# A nanobody against a transglycosylase SLT domain-containing protein

Target sequence: MKRAVLSAVAGLASLFLTATAQAKIPGITPTTIRDCILAAAKVYREPPAVLLILLNVEGGTLGAVSENSNATVDIGPMQVNQIWIPAVAAHWHASRQATFLALRDNFCANVEAGAWILRQGLDEANGDLWGGVAFYHSHTPEYQRRYLLAVLKQALRLEQSARQPAAGARESSITADTTSNGSGG

Starting nanobody, numbered sequentially along the chain: QVQLQESGGGLVQPGGSLRLSCAASGSISSPNNMGWYRQTPGNQRELVATIIPAGIPIYADSLKGRFTISRENAENTVYLQMNSLKPEDTAIYYCKYVSRRRGGGAYVYWGQGTQVTVSS

Folding the sequences together gives this model.
């Protein structure tokens, strides 16, 4: 599993611009997706392809507030869990209310927050990409394993769509799969 | 050390417009946040608008649509365009600069404030 994920991420890294041109998120242009991911990846020193994969795994949409079984909500395109609002607000030096609204309604702010959260996971994992991606989702091993399988699936789909641009535009809408559990932590 | 110079405040009639400016100088680092807060007597400073490290503006909800924050490229200068001003916008407006140091942590700097008064 780890080797397959690393291979798919490496393959997608060389196809990043094509994959973002094929990506389709309701209400968001491919140019905006590309620019926001590149800006966030630069700030937090993360592979842009990983952020694209996570965005598609999470499958959220602008304006979305999705209830979890633990009575928390996941917010926006990256499905940032509400438990992160105090930390993101502190990181942004913004109020909690402004932070919630930006996470819900501002695509690039939501992606930037997701990238910052991934950075926290990567640092906790001492720079191990696999561990950091797992920590982005959960510290519970069973939830980590399920998440990493979803990450592999999306990495392979995005790589395949990027290799076949004429056929892939519709398949880049990946919210169809069961991204259950929401989680955030 | 970072120094902030604010300008553009003053007296304006309801419905009028003002443009605030804040220039940061000194030991400027990248990435950084710059933004505007305001304070009325007896209350804590509240967010008006800020530009976060990825260059994205964030607004307080009550001000959406009337105020626009912008930043000049390569620049440590942010602007706040305030349109359709109301008496309740009367406050001291403070520029905030936040810089990040390598290895974590943040330095926070505040301007001295500029008075905005909206009265008939």
């Amino acid at each position: 599993m780890k080797r397959a994920v690393l291979s798919a991420v490496a393959g997608l890294a060389s196809l990043f611009l094509t994959a973002t041109a094929q990506a389709k998120i309701p209400g968001i242009t491919p140019t905006t997706i590309r620019d926001c991911i590149l800006a966030a990846a630069k700030v937090y020193r993360e592979p842009p392809a990983v952020l694209l994969i996570l965005l598609n795994v999470e499958g959220g949409t602008l304006g979305a507030v999705s209830e979890n079984s633990n009575a928390t909500v996941d917010i926006g395109p990256m499905q940032v869990n509400q438990i992160w609002i105090p930390a993101v607000a502190a990181h942004w030096h913004a109020s909690r209310q402004a932070t919630f609204l930006a996470l819900r309604d501002n695509f690039c702010a939501n992606v930037e927050a997701g990238a910052w959260i991934l950075r926290q996971g990567l640092d906790e994992a001492n720079g191990d990409l696999w561990g950091g991606v797992a920590f982005y989702h959960s510290h519970t091993p069973e939830y980590q394993r399920r998440y990493l399988l979803a990450v592999l699936k999306q990495a392979l789909r995005l790589e395949q769509s990027a290799r076949q641009p004429a056929a892939g535009a519709r398949e880049s809408s990946i919210t169809a799969d069961t991204t259950s559990n929401g989680s955030g932590g | 050390q970072v120094q902030l110079q604010e300008s553009g405040g003053g007296l304006v009639q309801p419905g009028g417009s003002l443009r605030l400016s804040c220039a940061a100088s000194g030991s400027i680092s990248s990435p950084n946040n710059m933004g505007w807060y305001r304070q009325t007597p007896g209350n804590q400073r509240e967010l008006v608008a800020t530009i976060i490290p990825a260059g994205i503006p964030i607004y307080a909800d009550s001000l959406k649509g009337r105020f626009t924050i912008s930043r000049e490229n390569a620049e440590n200068t942010v602007y706040l365009q305030m349109n359709s001003l109301k008496p309740e916008d009367t406050a001291i407006y403070y520029c905030k600069y936040v810089s990040r140091r390598r290895g974590g942590g943040a330095y926070v700097y505040w301007g001295q404030g500029t008075q905005v008064t909206v009265s008939s």

All structures and outcomes here are computed predictions, with no experimental check.

## Contacts made by the CDR loops

How would you characterise the impact of the binder edits R100F and A106F on the bound state?

Result: The bound state is predicted to be destabilised. In CDR3, R100 hydrogen-bonds to the backbone of target H91, while A106 only grazes target H93. The mutant has no reliable pose. A phenylalanine side chain cannot replace that hydrogen bond, but either edit could be responsible.

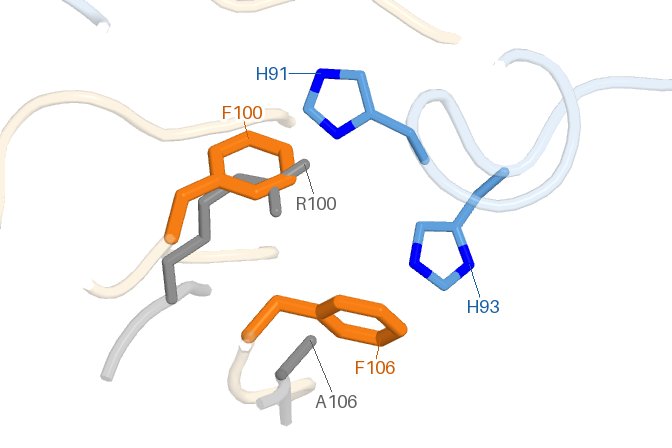
R100F and A106F beside target H91 and H93, with old side chains gray, new ones orange and target residues blue. The close-ups each come from a single predicted structure, whose polar contacts are dashed; the text goes by what most predictions agree on, which may be fewer bonds.

Were the binder to carry I58T, how would it fare against the running best?

Result: Likely worse. I58, in CDR2, rests on target W92, A98 and A102, a nonpolar helical patch. With threonine, the model cannot place the binder confidently. A shorter, more polar side chain probably covers this patch poorly.

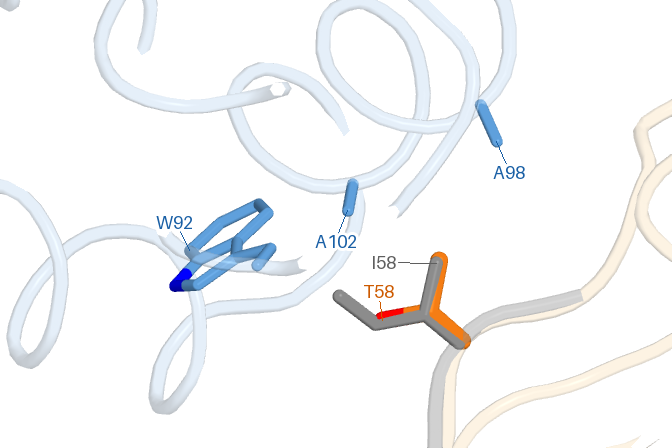
I58T laid onto the earlier pose, with target W92, A98 and A102.

Is the pair I56P and I58F positive, negative or null for affinity?

Result: Negative, by prediction. Binder I56 lies against target C108, A109 and E112, close to the patch under I58. No dependable pose emerges. Proline may constrain CDR2 and phenylalanine may crowd the patch, but their effects cannot be separated.

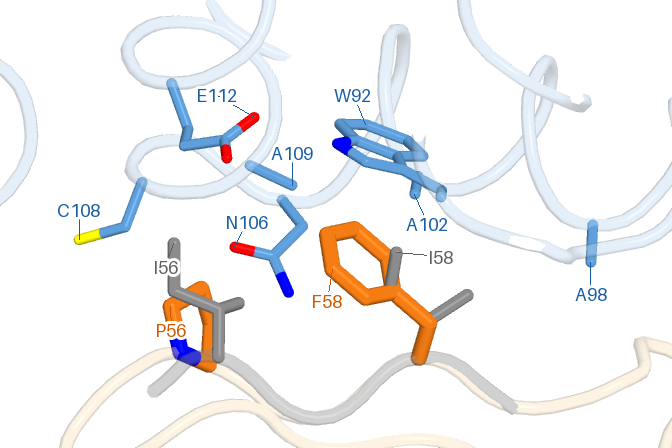
I56P and I58F laid onto the earlier pose, with target W92, A102, C108, A109 and E112.

Do Y59R and A106L make the binder stick better?

Result: No, modelled binding gets worse. Binder Y59, in CDR2, only brushes target A98, and binder A106 is similarly marginal at target H93. The mutant's placement is uncertain, which such faint starting contacts do not explain.

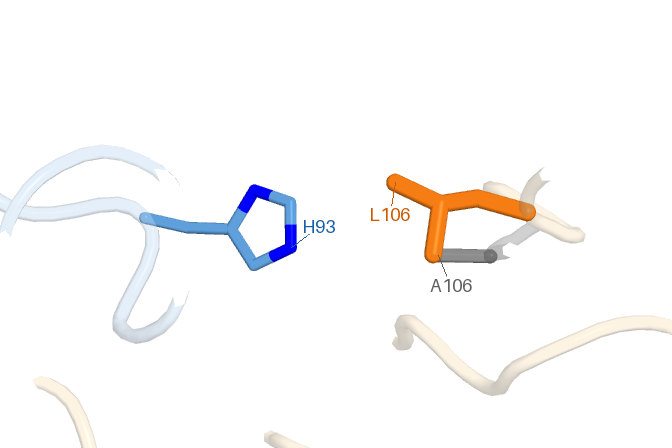
A106L near target H93.

Should the N33L mutant bind worse than the running best?

Result: Yes, it is predicted to bind worse. N33, in CDR1, hydrogen-bonds to the backbone of target W92, and the mutant finds no convincing pose. Leucine may be too bulky or too nonpolar for a spot beside exposed backbone.

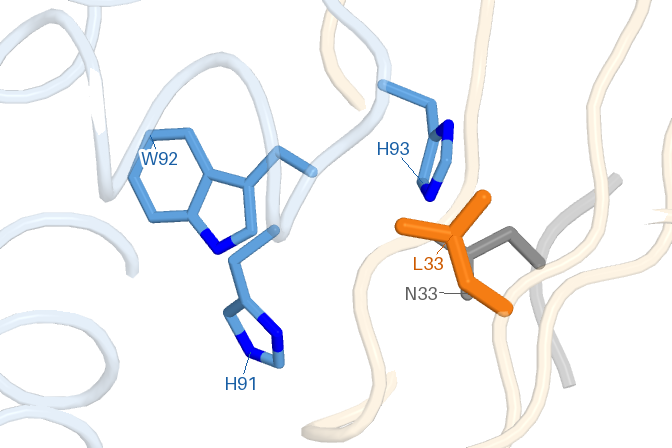
N33L beside target H91, W92 and H93.

What consequence do I52F and I56Y have for binding?

Result: Predicted binding becomes weaker. In CDR2, I52 sits against target W92 and E112, and I56 against target C108, A109 and E112. The model settles on no trustworthy pose. The rings may not fit where the isoleucines do, though neither edit is tested alone.

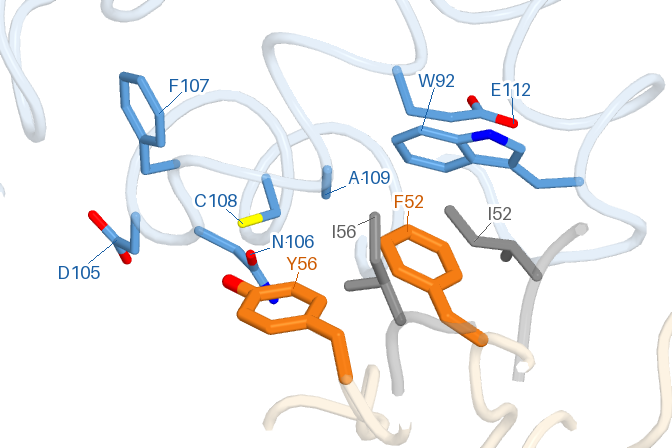
I52F and I56Y laid onto the earlier pose, with target W92, C108, A109 and E112.

## The target's histidines and neighbouring helices

How does K96N affect the bound state?

Result: The bound state is predicted to be stabilised, and K96N joins the running best. At the base of CDR3, lysine both lies against target H93 and hydrogen-bonds to it. Asparagine keeps just the hydrogen bond. Framework Y37 now packs against that histidine and gains a hydrogen bond to it, while binder I52 reaches target A109. A shorter, neutral side chain plausibly lets the binder settle closer.

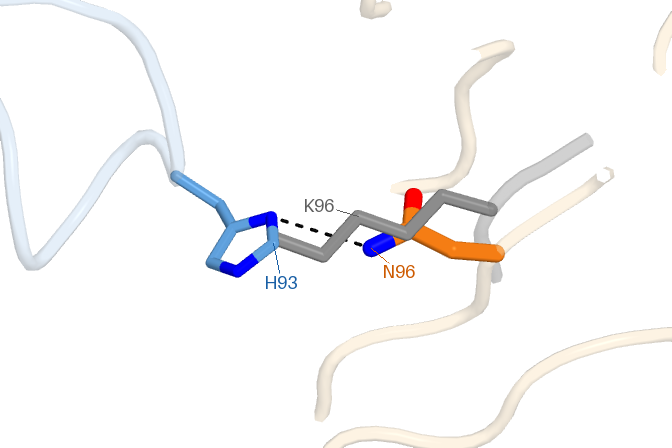
K96N beside target H93.

With P31K, A54R, I56L and N96H, how would the binder fare against the running best?

Result: Likely far worse. Binder P31, in CDR1, skims target V43. Binder A54 nestles against target A39 and E112, bonding to the latter through its backbone. Binder I56 covers target C108 and A109, and binder N96 hydrogen-bonds to target H93. No credible pose remains. Arginine may overfill the alanine's niche despite the nearby glutamate, but no single edit can be blamed.

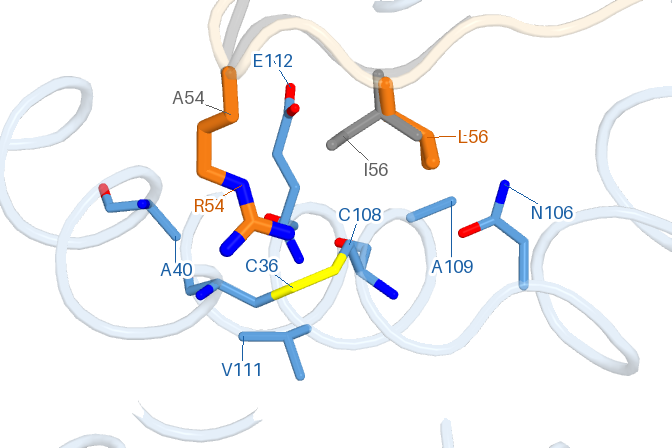
A54R and I56L laid onto the earlier pose, with target C36, A40, C108, A109 and E112.

Would you rate I52L with R100A as positive, negative or null for affinity?

Result: Negative, most likely. Binder I52 contacts target W92, A109 and E112, while binder R100 lies along target H91 and hydrogen-bonds to its backbone and side chain. The mutant cannot be placed reliably. Alanine lacks arginine's reach and donors, and leucine branches differently from isoleucine, so either could matter.

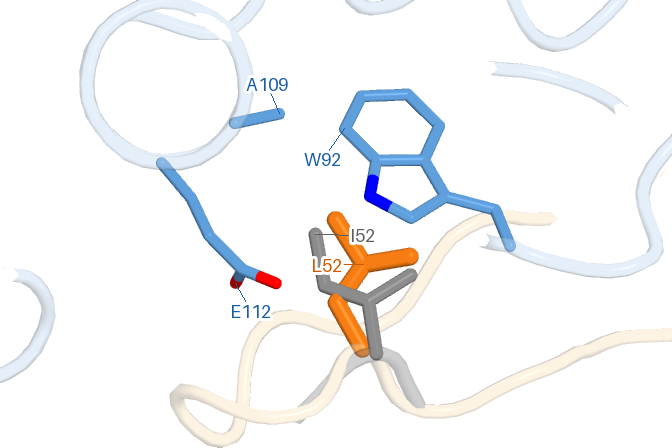
I52L with target W92, A109 and E112.

## The rim of the interface

Does P57G make the binder stick better?

Result: No, predicted binding stays roughly level, and the edit is not kept. At this CDR2 position, proline and glycine both make only glancing contact with target N106. The backbone hydrogen bond from binder A54 to target E112 disappears at no evident cost.

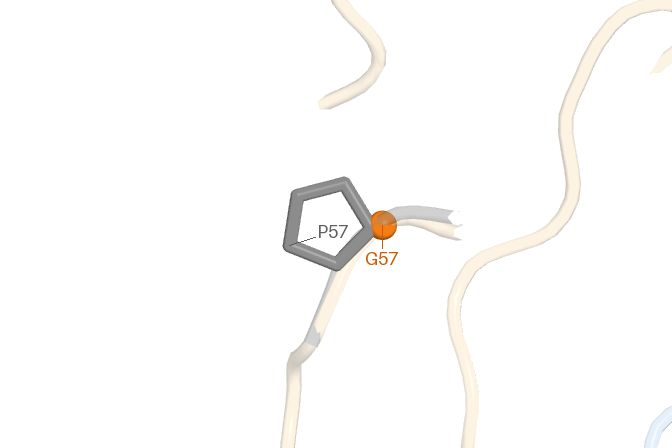
P57G, with no target residue close enough to draw.

Should the mutant with S30D and G55D bind worse than the running best?

Result: No, it is expected to bind better, and both edits carry forward. Neither position, in CDR1 and CDR2 respectively, touches the target steadily before or after. Elsewhere, binder I56 gains contact with target E112, and the backbone of binder P57 hydrogen-bonds to target N106. Binder A54 loses its packing and hydrogen bond with target E112, and binder I58 leaves target A98. CDR2 seems to reseat, but these exchanges do not clearly explain the gain.

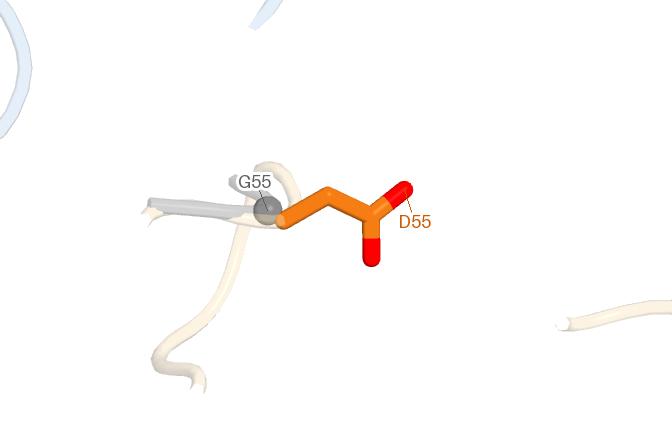
G55D, with no target residue near enough to show.

What does Y107S do to binding?

Result: Computed binding is essentially unchanged, and the running best keeps its tyrosine. Neither side chain makes lasting target contact from this CDR3 position, which probably explains why the ring is dispensable.

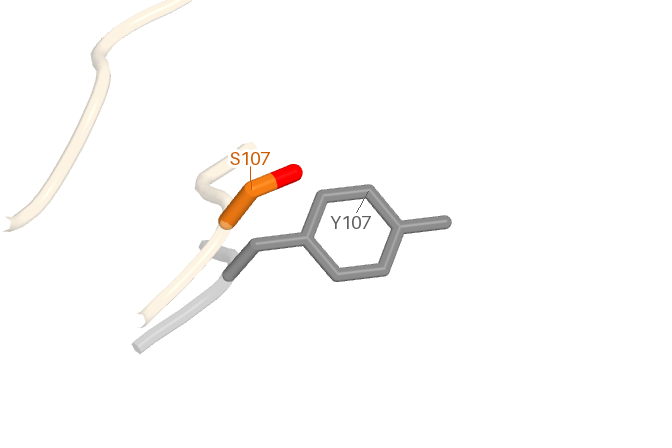
Y107S, with no target residue within drawing range.

## CDR2 and its surroundings

What impact does P53L have on the bound state?

Result: The bound state is predicted to be strongly destabilised. Binder P53 presses against target H91, and with leucine the pose becomes unreliable. Proline's compact ring may both fit this space and hold CDR2 in shape, whereas leucine is larger and frees the backbone.

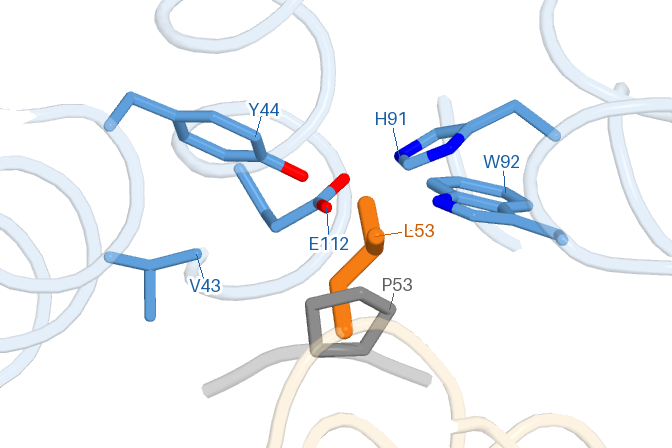
P53L laid onto the earlier pose, with target V43, Y44, H91, W92 and E112.

If the binder carries I56F, how does it compare with the running best?

Result: Likely far worse. Binder I56 contacts target C108, A109 and E112, and phenylalanine yields no secure pose. This edit stands alone, suggesting that the helix leaves too little room for a ring, in keeping with the earlier mutant containing I56Y.

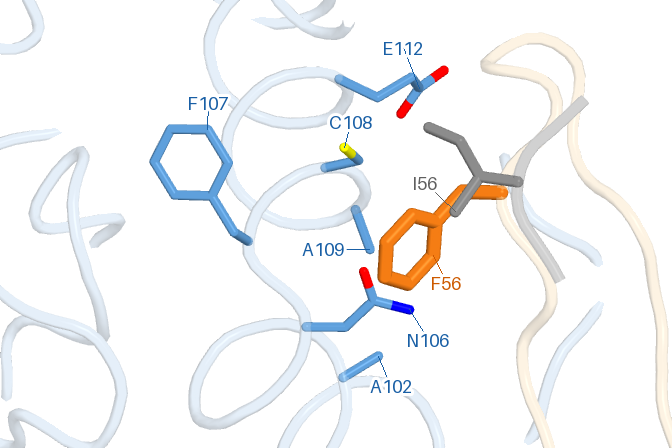
I56F laid onto the earlier pose, with target C108, A109 and E112.

On the present running best, is I58T positive, negative or null for affinity?

Result: Strongly negative, by prediction. Binder I58 now rests on target W92 and A102, and threonine again leaves the placement uncertain. Seeing this in both backgrounds supports the inference that the patch needs substantial nonpolar cover.

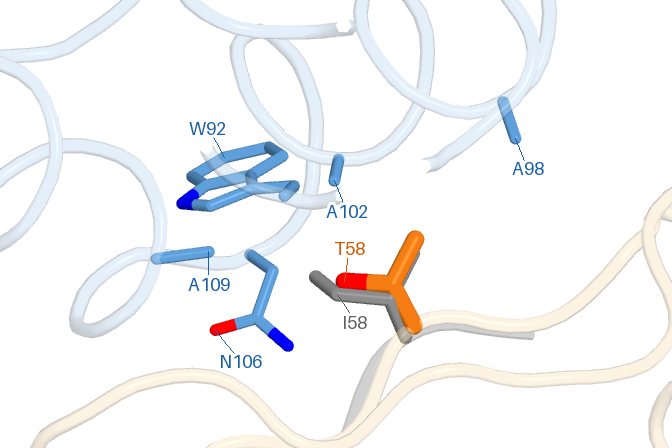
I58T with target W92, A98 and A102.

Do N32D, N33T, I56T and A106V make the binder stick better?

Result: Yes, predicted binding improves greatly, and all four edits enter the running best. Binder T56 keeps isoleucine's contacts with target C108 and A109 but releases target E112. Binder T33 only brushes target H91 and W92, whose backbones N33 had hydrogen-bonded, so those bonds appear dispensable. Binder positions 32 and 106 have no steady target contact before or after, while binder N96 gains packing against target H93. Compact threonines may allow a closer fit, but the credit belongs to the group.

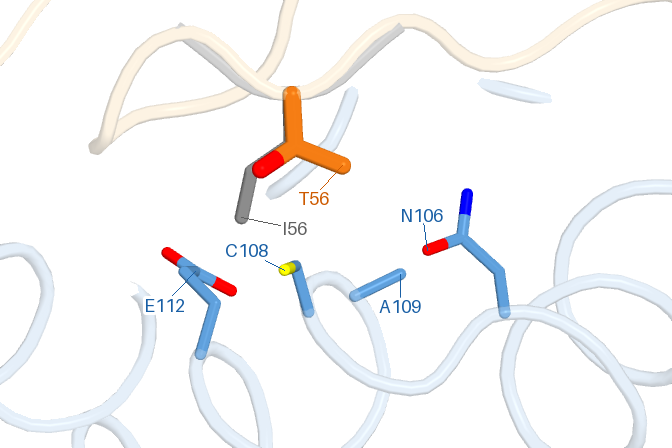
I56T with target N106, C108, A109 and E112.

Should the mutant with P31I, T50V, T56V and Y59R bind worse than the running best?

Result: Yes, it is predicted to bind far worse. Binder I31 packs against target V43, which proline only skimmed. In CDR2, T50 lightly touches target W92, H93 and A94, and valine retains only the first two. Binder V56 still covers target C108 and A109, and binder R59 grazes target A98 as tyrosine did. However, the pose shifts: binder I52 loses target A109, and binder V108 and W110 lose target H93. The threonine hydroxyls may matter, but Y59R also appears in an earlier weaker mutant, so the cause is unresolved.

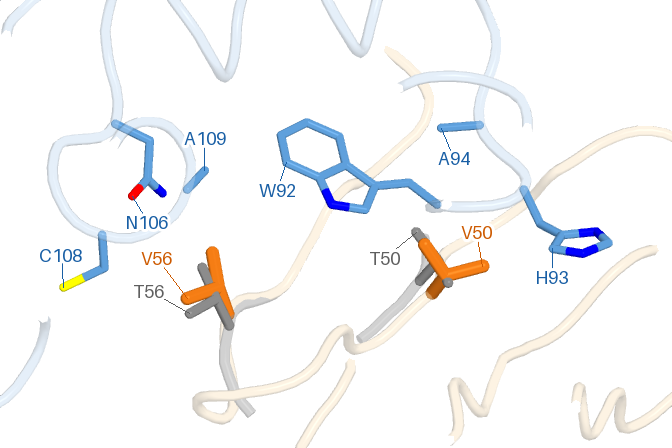
T50V and T56V with target W92, H93, A94, C108 and A109.

## What this target wants

The overall best carries S30D, N32D, N33T, G55D, I56T, K96N and A106V. It has a confidently modelled interface and is predicted to bind far better than the start.

Its sequence is: QVQLQESGGGLVQPGGSLRLSCAASGSISDPDTMGWYRQTPGNQRELVATIIPADTPIYADSLKGRFTISRENAENTVYLQMNSLKPEDTAIYYCNYVSRRRGGGVYVYWGQGTQVTVSS

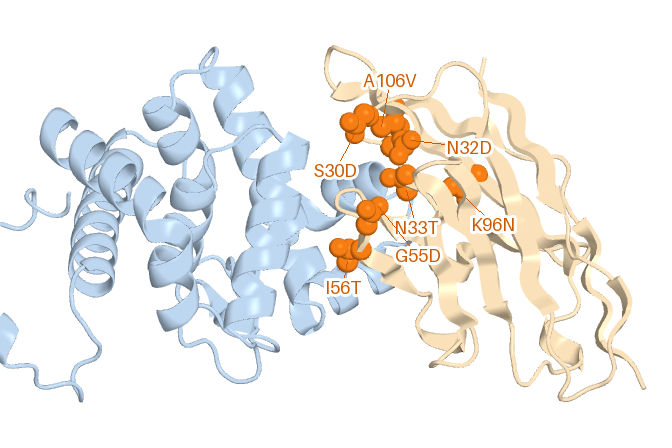
The whole final complex, with the target pale blue, the binder pale orange and side chains that differ from the start as orange spheres.

The predictions favor a binder that surrounds target H93, here with Y37, N96, V98, V108 and W110. At binder position 96, short, neutral asparagine is preferred to lysine. Binder R100 supplies reach and hydrogen bonds at target H91, although its replacements are only tested alongside other edits. At the edges, framework L47 meets target A94, and framework D61 meets target L101.

On the helices, the predictions favor compact CDR2 side chains. Binder I58 provides nonpolar cover for target W92 and A102, and binder I52 spans target W92, A109 and E112. Binder P53 and A54 fit beside target E112. Binder position 56 accepts isoleucine or threonine against target C108 and A109, with threonine in the best design.

The clearest edits to avoid, each predicted to weaken binding on its own, are N33L, P53L, I56F and I58T. Binder positions 57 and 107 tolerate the smaller residues tried, and aspartates at 30, 32 and 55 accompany predicted gains without steadily touching the target. Overall, the predictions favor a close fit over added hydrophobic bulk.